Side-chain substitutions in a minibinder against a Candida cell wall protein

The target is the hyphally-regulated cell wall protein N-terminal domain-containing protein from Candida.

Target sequence: MQFFKSVSLLALAAQAFAGLSQYQFFAKTGNKELDGHGLYYIHEGAAINYYFLANNTETSSASVVTYNDETQEFYYQVNPQIRFVLTVSGGILQLSAGEPLKTSIGDDGIISFNGSELLSVVKSIDDPYGYSKENFAVTVKDDHGGIPISIEARKYESS

Starting sequence of the 65-residue minibinder: DEEFMKRQTIAFIEVLRKIERKIYEEMDKKGVSGEEKDAVRELGYETFNNLLREFIKMLKRIMAQ

In silico complex, binder last:
């Protein structure tokens, strides 16, 4: 059952259930020009949204995602029928339809999956809309000369 | 059957991806501007999500018989 548009009922119900929290992702890196920059995702195909690194450290530039700590999955619920899950396909970190990537959040806030915290940011990954020609895409492999990063998940609190 | 709905949803997504790829290839061939490509990308996000939503709703109605 979808939530009603009543102000007071919806606000209370959303916070109480199922270990769900909202997060934003930020780069953690020794590269001073990129450290602390937020991650956002954009449409790159039907049910495909690639992650990119923002050009600044503004928290408003980082996309908000939901985390279920019981399943250890990050996702974005587009509507009642469509959920895009955090995953890797073709070496590219993305929110897409498919099998979710089990992801841990460490005590220091750094996420890890497949036993690793290590990621890279890379330009020119031959993405469908050519967005990566000017913007860093987030990848799980450094075989294209990328800049190494880790991702810090910071809890998002809407007020 | 949950598995059947999953398989059909994946198949539908693949069809949508092929259509969008062909649109992108045609835009690239015609030398469409970056601004116009961005506008098509934004429309694609909305359009394909709406199509996928309606497809899933239809499948659920069929399977709920």
């Amino acid at each position: 059952m979808q939530f009603f548009k009543s102000v007071s009922l919806l606000a209370l119900a959303a916070q109480a259930f199922a270990g769900l929290s909202q997060y934003q992702f930020f780069a953690k890196t020794g590269n001073k020009e990129l450290d602390g920059h937020g991650l956002y995702y954009i449409h790159e195909g039907a049910a495909i949204n690639y992650y990119f690194l923002a050009n600044n450290t503004e928290t408003s530039s980082a996309s908000v995602v939901t985390y279920n700590d019981e399943t250890q999955e990050f996702y974005y619920q587009v509507n009642p029928q469509i959920r895009f899950v955090l995953t890797v396909s073709g070496g590219i970190l993305q929110l897409s339809a498919g099998e979710p990537l089990k992801t841990s959040i460490g005590d220091d806030g750094i996420i890890s999956f497949n036993g690793s915290e290590l990621l890279s940011v890379v330009k020119s990954i031959d993405d469908p809309y050519g967005y990566s020609k000017e913007n860093f895409a987030v990848t799980v492999k450094d075989d294209h000369g990328g800049i190494p990063i880790s991702i810090e998940a910071r809890k998002y609190e809407s007020s | 059957d949950e598995e059947f709905m999953k398989r059909q949803t994946i198949a539908f997504i693949e069809v949508l991806r092929k259509i969008e790829r062909k649109i992108y290839e045609e835009m690239d061939k015609k030398g469409v501007s970056g601004e116009e490509k961005d506008a098509v990308r934004e429309l694609g996000y909305e359009t394909f999500n709406n199509l996928l939503r309606e497809f899933i709703k239809m499948l659920k109605r069929i399977m709920a018989q």

Every structure and binding outcome described here comes from computation rather than experiment.

The first step substitutes Glu20→Arg in the binder's first helix, and predicted affinity decreases. In the starting design, Glu20 hydrogen-bonds to the target's His43 and Tyr129 and to the backbone of its Ala46, while lying against target Gly45. The arginine variant cannot be placed on the target with confidence. A long cationic donor probably cannot replace a carboxylate that accepts hydrogen bonds, and the starting design remains the parent sequence, the best so far and the basis for the next step.

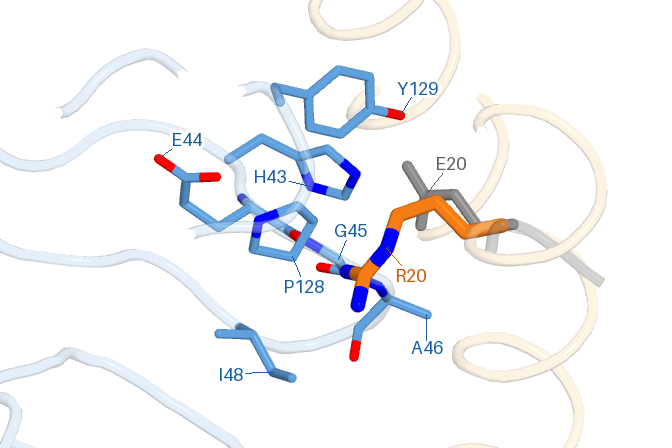
Glu20→Arg laid onto the parent pose near target His43, Ala46 and Tyr129, with the old side chain gray, the new one orange and target residues blue. Dashes in these pictures mark polar contacts in a single prediction; the discussion ignores those that don't recur across predictions.

With Tyr24→Val/Gly34→Arg, predicted affinity increases greatly. On the first helix, valine keeps the tyrosine's contact with target Tyr129 but gives up neighboring Pro128. On the second, where glycine had no steady partner, Arg34 hydrogen-bonds to the backbone of Tyr129, as does binder Lys37. Long donor side chains may suit this loop's backbone, although neither substitution can be credited alone. Both enter the parent sequence.

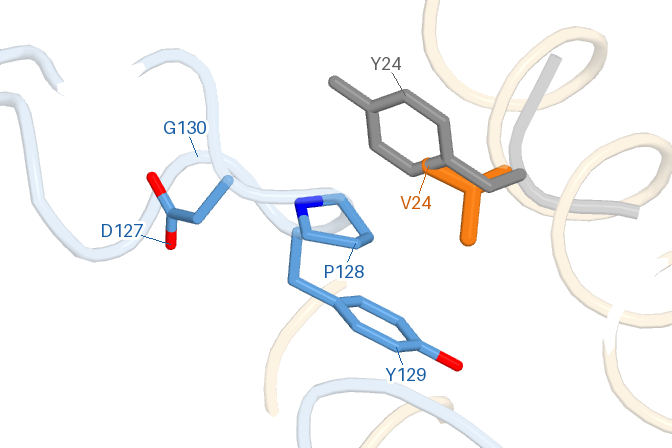
Tyr24→Val beside target Pro128 and Tyr129.

Glu20→Pro follows, and predicted affinity decreases sharply. No reliable bound arrangement emerges. Proline cannot reproduce the glutamate's hydrogen bonds to target His43, Ala46 and Tyr129, and because it lacks a backbone amide hydrogen it may also distort the first helix. The substitution is discarded.

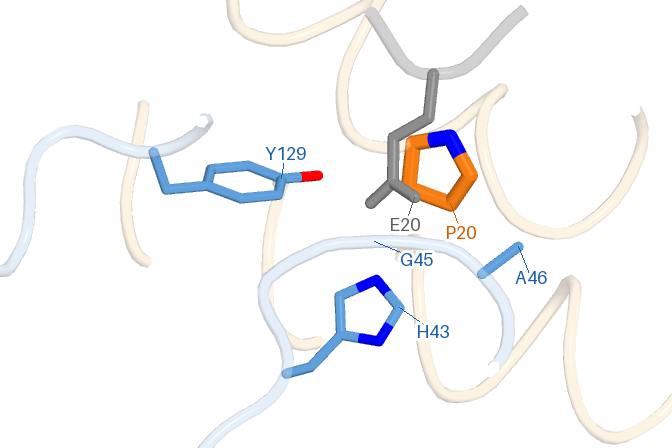
Glu20→Pro laid onto the parent pose, with target His43, Gly45, Ala46 and Tyr129.

The pair Arg17→Leu/Tyr45→Ser produces a large decrease in predicted affinity. In the parent sequence, Arg17 on the first helix hydrogen-bonds to the backbone of target Ala46 and rests against that residue and Ile48, while Tyr45 on the second meets target His43. The variant's placement is uncertain, and it is set aside. Leucine's inability to donate a side-chain hydrogen bond is a plausible cause, but the smaller serine may contribute.

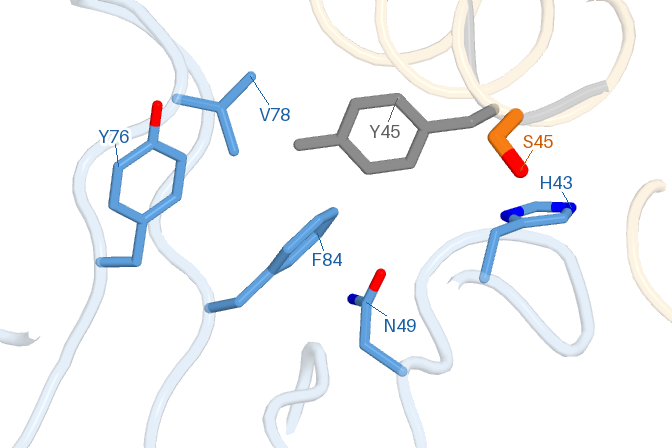
Tyr45→Ser laid onto the parent pose near target His43, Val78 and Phe84.

After Ile13→Val/Glu20→Gly, predicted affinity again decreases steeply, so neither is kept. Valine shortens a first-helix side chain that touches target Ala47, and glycine removes the carboxylate that links target His43, Ala46 and Tyr129. As with the other replacements of Glu20, the complex cannot be modelled confidently. That pattern implicates the glutamate, without excluding a cost at position 13.

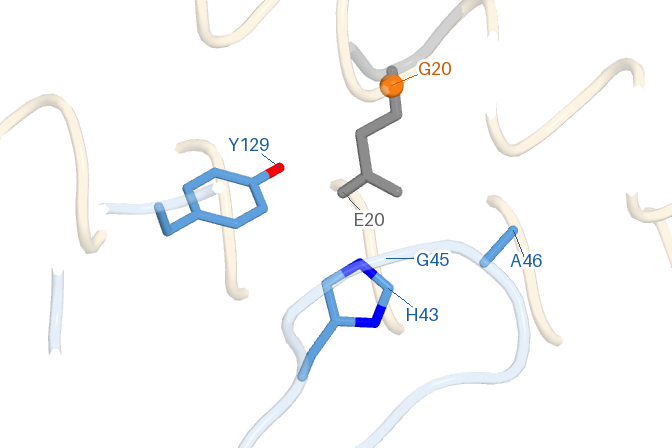
Glu20→Gly laid onto the parent pose among target His43, Gly45, Ala46 and Tyr129.

Arg41→Thr, in the second helix, decreases predicted affinity. The arginine lies across the target's Ile42, His43 and Tyr129. Threonine retains the latter two and adds a hydrogen bond to target Tyr131, but no longer reaches Ile42. The new bond apparently does not make up for the reach of the longer side chain, and Arg41 stays.

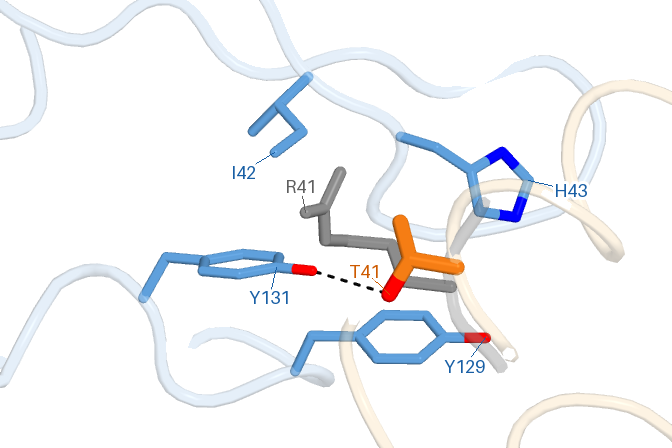
Arg41→Thr with target Ile42, His43, Tyr129 and Tyr131.

The next step, Arg34→His/Ile56→Met, leaves predicted affinity essentially unchanged. Histidine loses the arginine's bond to the backbone of target Tyr129, while methionine, farther along the second helix, meets target Gln81 as isoleucine did. Unless the two effects cancel, this particular hydrogen bond seems dispensable. The parent sequence is retained.

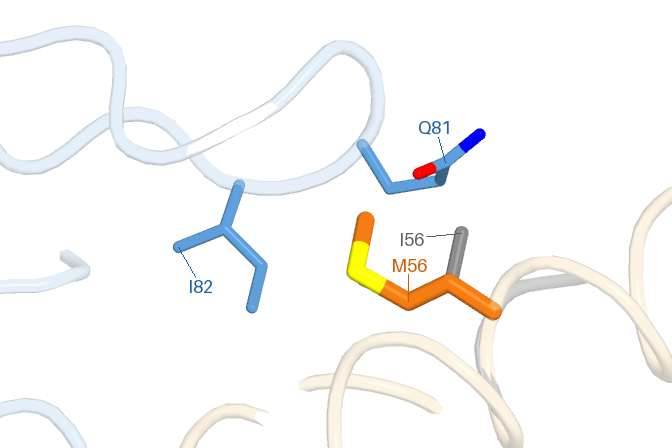
Ile56→Met next to target Gln81 and Ile82.

When Lys6→His/Arg53→His is introduced, predicted affinity decreases. Early in the first helix, Lys6 forms a salt bridge with target Glu99, whereas the shorter, mostly neutral histidine finds no lasting partner. His53 preserves the arginine's contacts with target Asn79 and Gln81 and adds a hydrogen bond to Asn79, and binder Lys60 gains one to Gln81. The lost salt bridge is thus the likelier cause, though it is not tested alone. The pair is dropped.

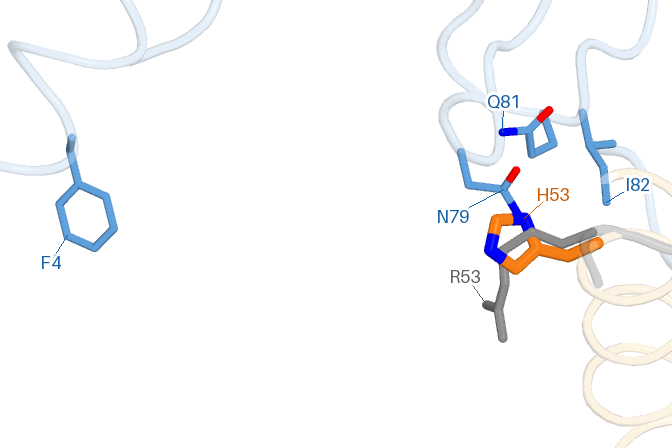
Arg53→His near target Asn79, Gln81 and Ile82.

Arg53→Ser on its own increases predicted affinity and is carried forward. Where arginine leaned from the second helix onto target Asn79 and Gln81, serine makes a hydrogen bond to Asn79. A compact hydroxyl group may fit this polar patch without the cost of immobilizing a long, flexible side chain.

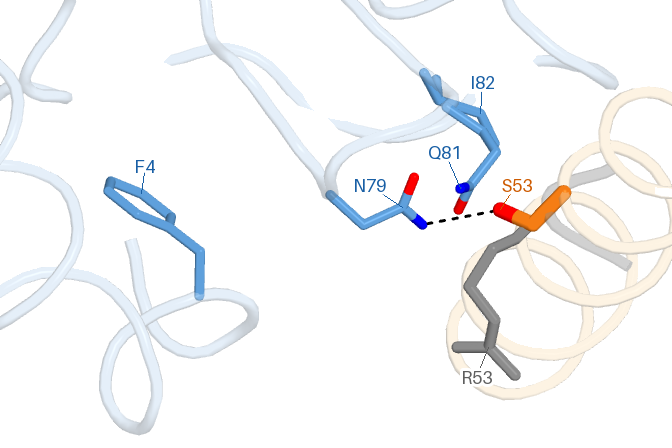
Arg53→Ser with target Asn79, Gln81 and Ile82.

Combining Ile10→Met/Tyr45→Asp brings another increase in predicted affinity, and this variant becomes the parent sequence. Met10 on the first helix just grazes target Ala97, where isoleucine had no steady contact, and Asp45 sits against target His43 as tyrosine did. Elsewhere, binder Ser53 comes to rest on target Ile82, and binder Lys37 loses its bond to the backbone of target Tyr129. These mixed changes do not clearly explain the gain or assign it to either substitution.

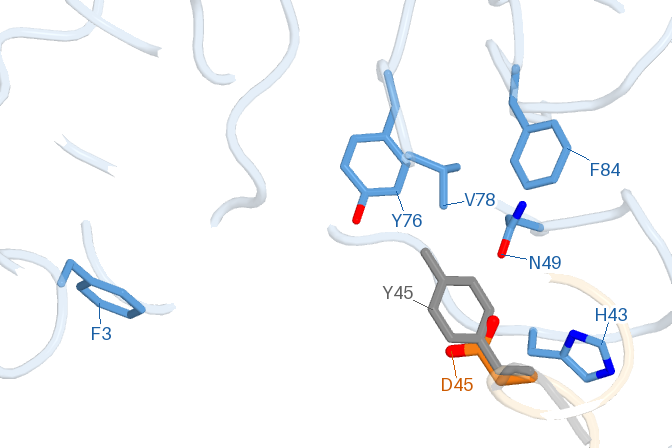
Tyr45→Asp near target His43, Val78 and Phe84.

Lys30→Arg/Lys37→Arg has no appreciable effect on predicted affinity and is not adopted. At position 30, in the first helix, neither residue engages the target steadily. Arg37 keeps the lysine's contact with target Tyr129 and adds a hydrogen bond to its backbone, while binder Ser53 trades contact with target Ile82 for a bond to Asn79. Extra hydrogen bonds in a model need not mean tighter predicted binding.

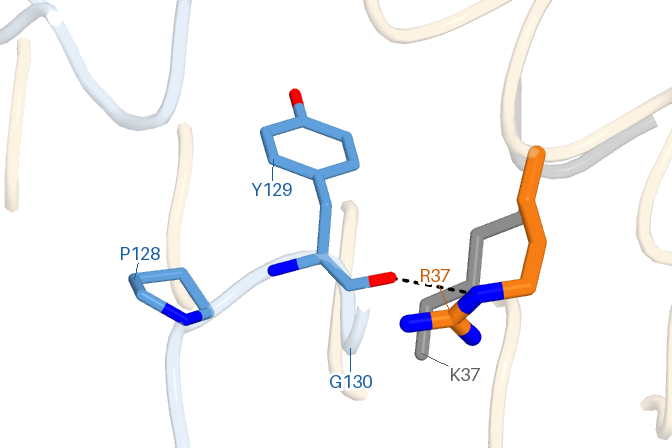
Lys37→Arg beside target Pro128, Tyr129 and Gly130.

With Val24→Pro/Lys37→Arg, predicted affinity holds about level. Proline touches target Pro128 as well as the Tyr129 that valine reached, and Arg37 lies against Tyr129 like the lysine before it. The added contact might offset the strain proline usually places on a helix, or both effects may be small. The parent sequence stands.

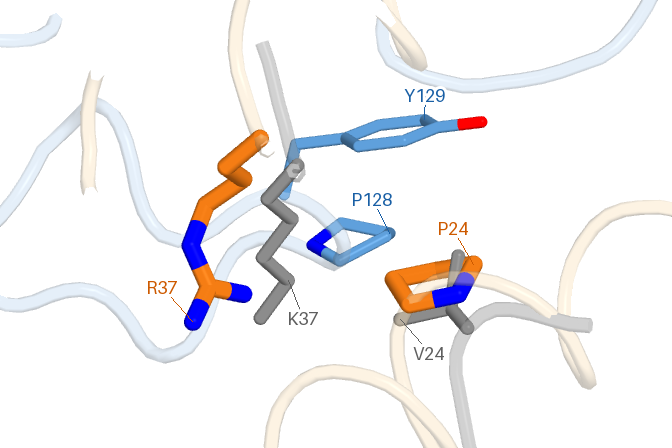
Val24→Pro/Lys37→Arg with target Pro128 and Tyr129.

Val40→Met/Asp45→Arg, both in the second helix, also leaves predicted affinity much as it was. Either residue at position 40 only brushes target Tyr129, Arg45 maintains contact with target His43, and binder Lys37 regains its bond to the Tyr129 backbone. Tolerance of a charge reversal suggests that position 45 does not depend on a negative charge. Neither substitution is retained.

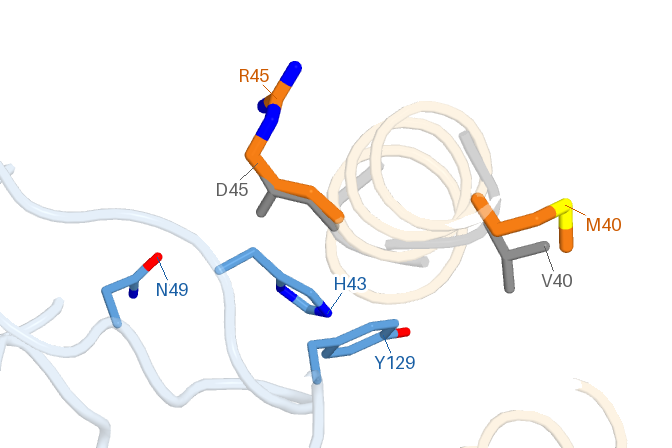
Val40→Met/Asp45→Arg near target His43, Asn49 and Tyr129.

Taken alone, Lys37→Arg makes no real difference to predicted affinity. Both side chains rest on target Tyr129, and both offer a long aliphatic stem with a positive tip, which probably makes them interchangeable here. Lysine remains in place.

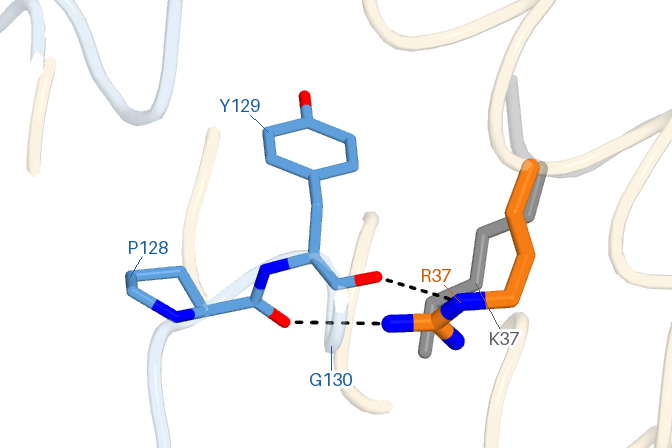
Lys37→Arg alongside target Pro128, Tyr129 and Gly130.

Gly44→Leu, in the second helix, increases predicted affinity and joins the parent sequence. Glycine makes only glancing contact with target His43; leucine lightly touches both His43 and Tyr129, and binder Leu16 now settles against target Ala46. Because the direct contacts are so light, the benefit may be partly indirect: leucine favors a helix more than glycine does and could steady the binding face.

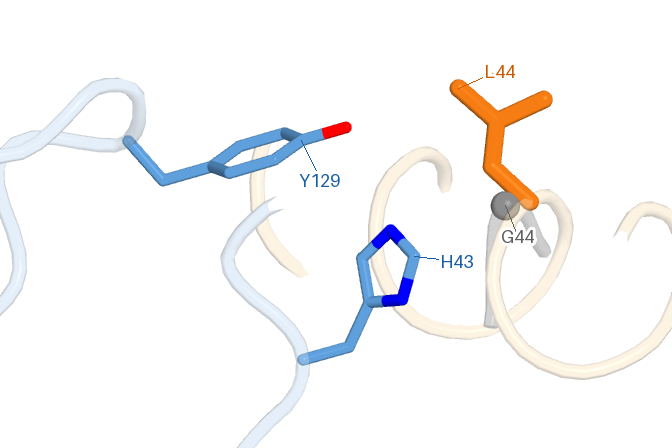
Gly44→Leu with target His43 and Tyr129.

Under Glu42→Gln/Asp45→Asn, predicted affinity is about the same. Binder position 42, on the second helix, has no persistent target contact before or after. Asn45 stays against target His43 and adds a hydrogen bond to it, yet exchanging the two acids for amides yields no net advantage, and the pair is not kept.

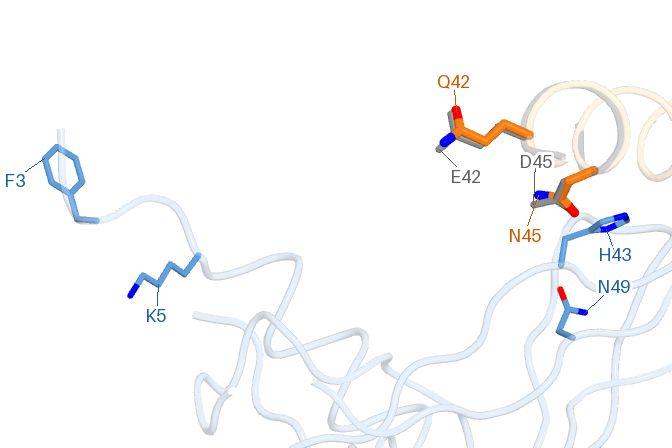
Glu42→Gln/Asp45→Asn near target Lys5, His43 and Asn49.

Asp45→Asn by itself likewise leaves predicted affinity steady. The same hydrogen bond to target His43 appears alongside the existing contact, so Gln42 is unlikely to have hidden a benefit in the preceding step. The parent sequence keeps Asp45.

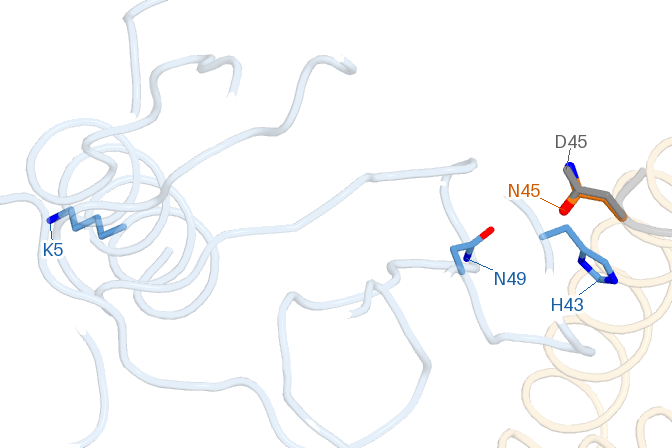
Asp45→Asn with target Lys5, His43 and Asn49.

The best design overall is therefore the one produced by Gly44→Leu. It carries Ile10→Met/Tyr24→Val/Gly34→Arg/Gly44→Leu/Tyr45→Asp/Arg53→Ser, its interface is modelled with confidence, and its predicted affinity is far above that of the starting design.

Final sequence: DEEFMKRQTMAFIEVLRKIERKIVEEMDKKGVSREEKDAVRELLDETFNNLLSEFIKMLKRIMAQ

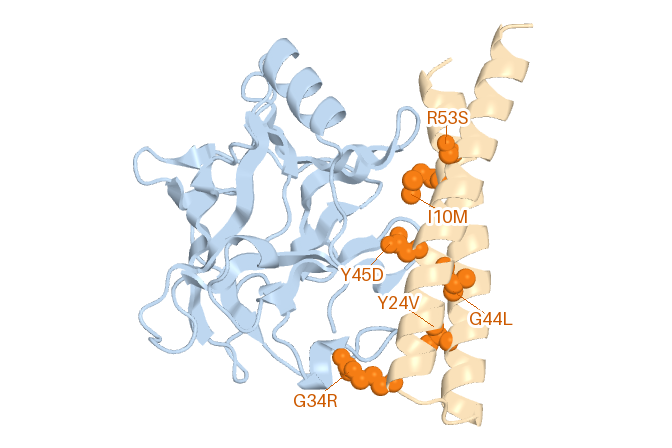
The whole final complex, with the target pale blue, the binder pale orange and side chains that differ from the start as orange spheres.

The predictions favor a binder centered on the target's His43, Ala46 and Tyr129. Binder Glu20 hydrogen-bonds to all three, and Arg17 supplies another bond to the Ala46 backbone. Hydrophobic side chains surround them, with binder Leu16 and Phe48 on target Ala46 and binder Ile13 on target Ala47. On the second helix, the long Arg41 is preferred to threonine across target Ile42, His43 and Tyr129, and Leu44 is preferred to glycine. Binder Val24 and Lys37 add further contact with Tyr129.

Toward the edges, the final model pairs positive side chains with target acids, Lys6 with Glu99 and Arg34 with Glu134, although the evidence for each comes from paired substitutions and Arg34 appears replaceable. The small, polar Ser53 is favored over arginine, and in the final complex it bonds to target Gln81 and touches Ile82. Nearby, binder Asn49 meets target Val78 and Phe84, binder Leu52 meets Ile82, and binder Ile56 and Lys57 meet Gln81. Binder position 37 accepts lysine or arginine, and position 45 accommodates acidic, amide or basic side chains.

Above all, the predictions argue against replacing Glu20. They also disfavor threonine at position 41 and, with the caution due to paired substitutions, removing the hydrogen-bond donor at position 17 or the positive charge at position 6.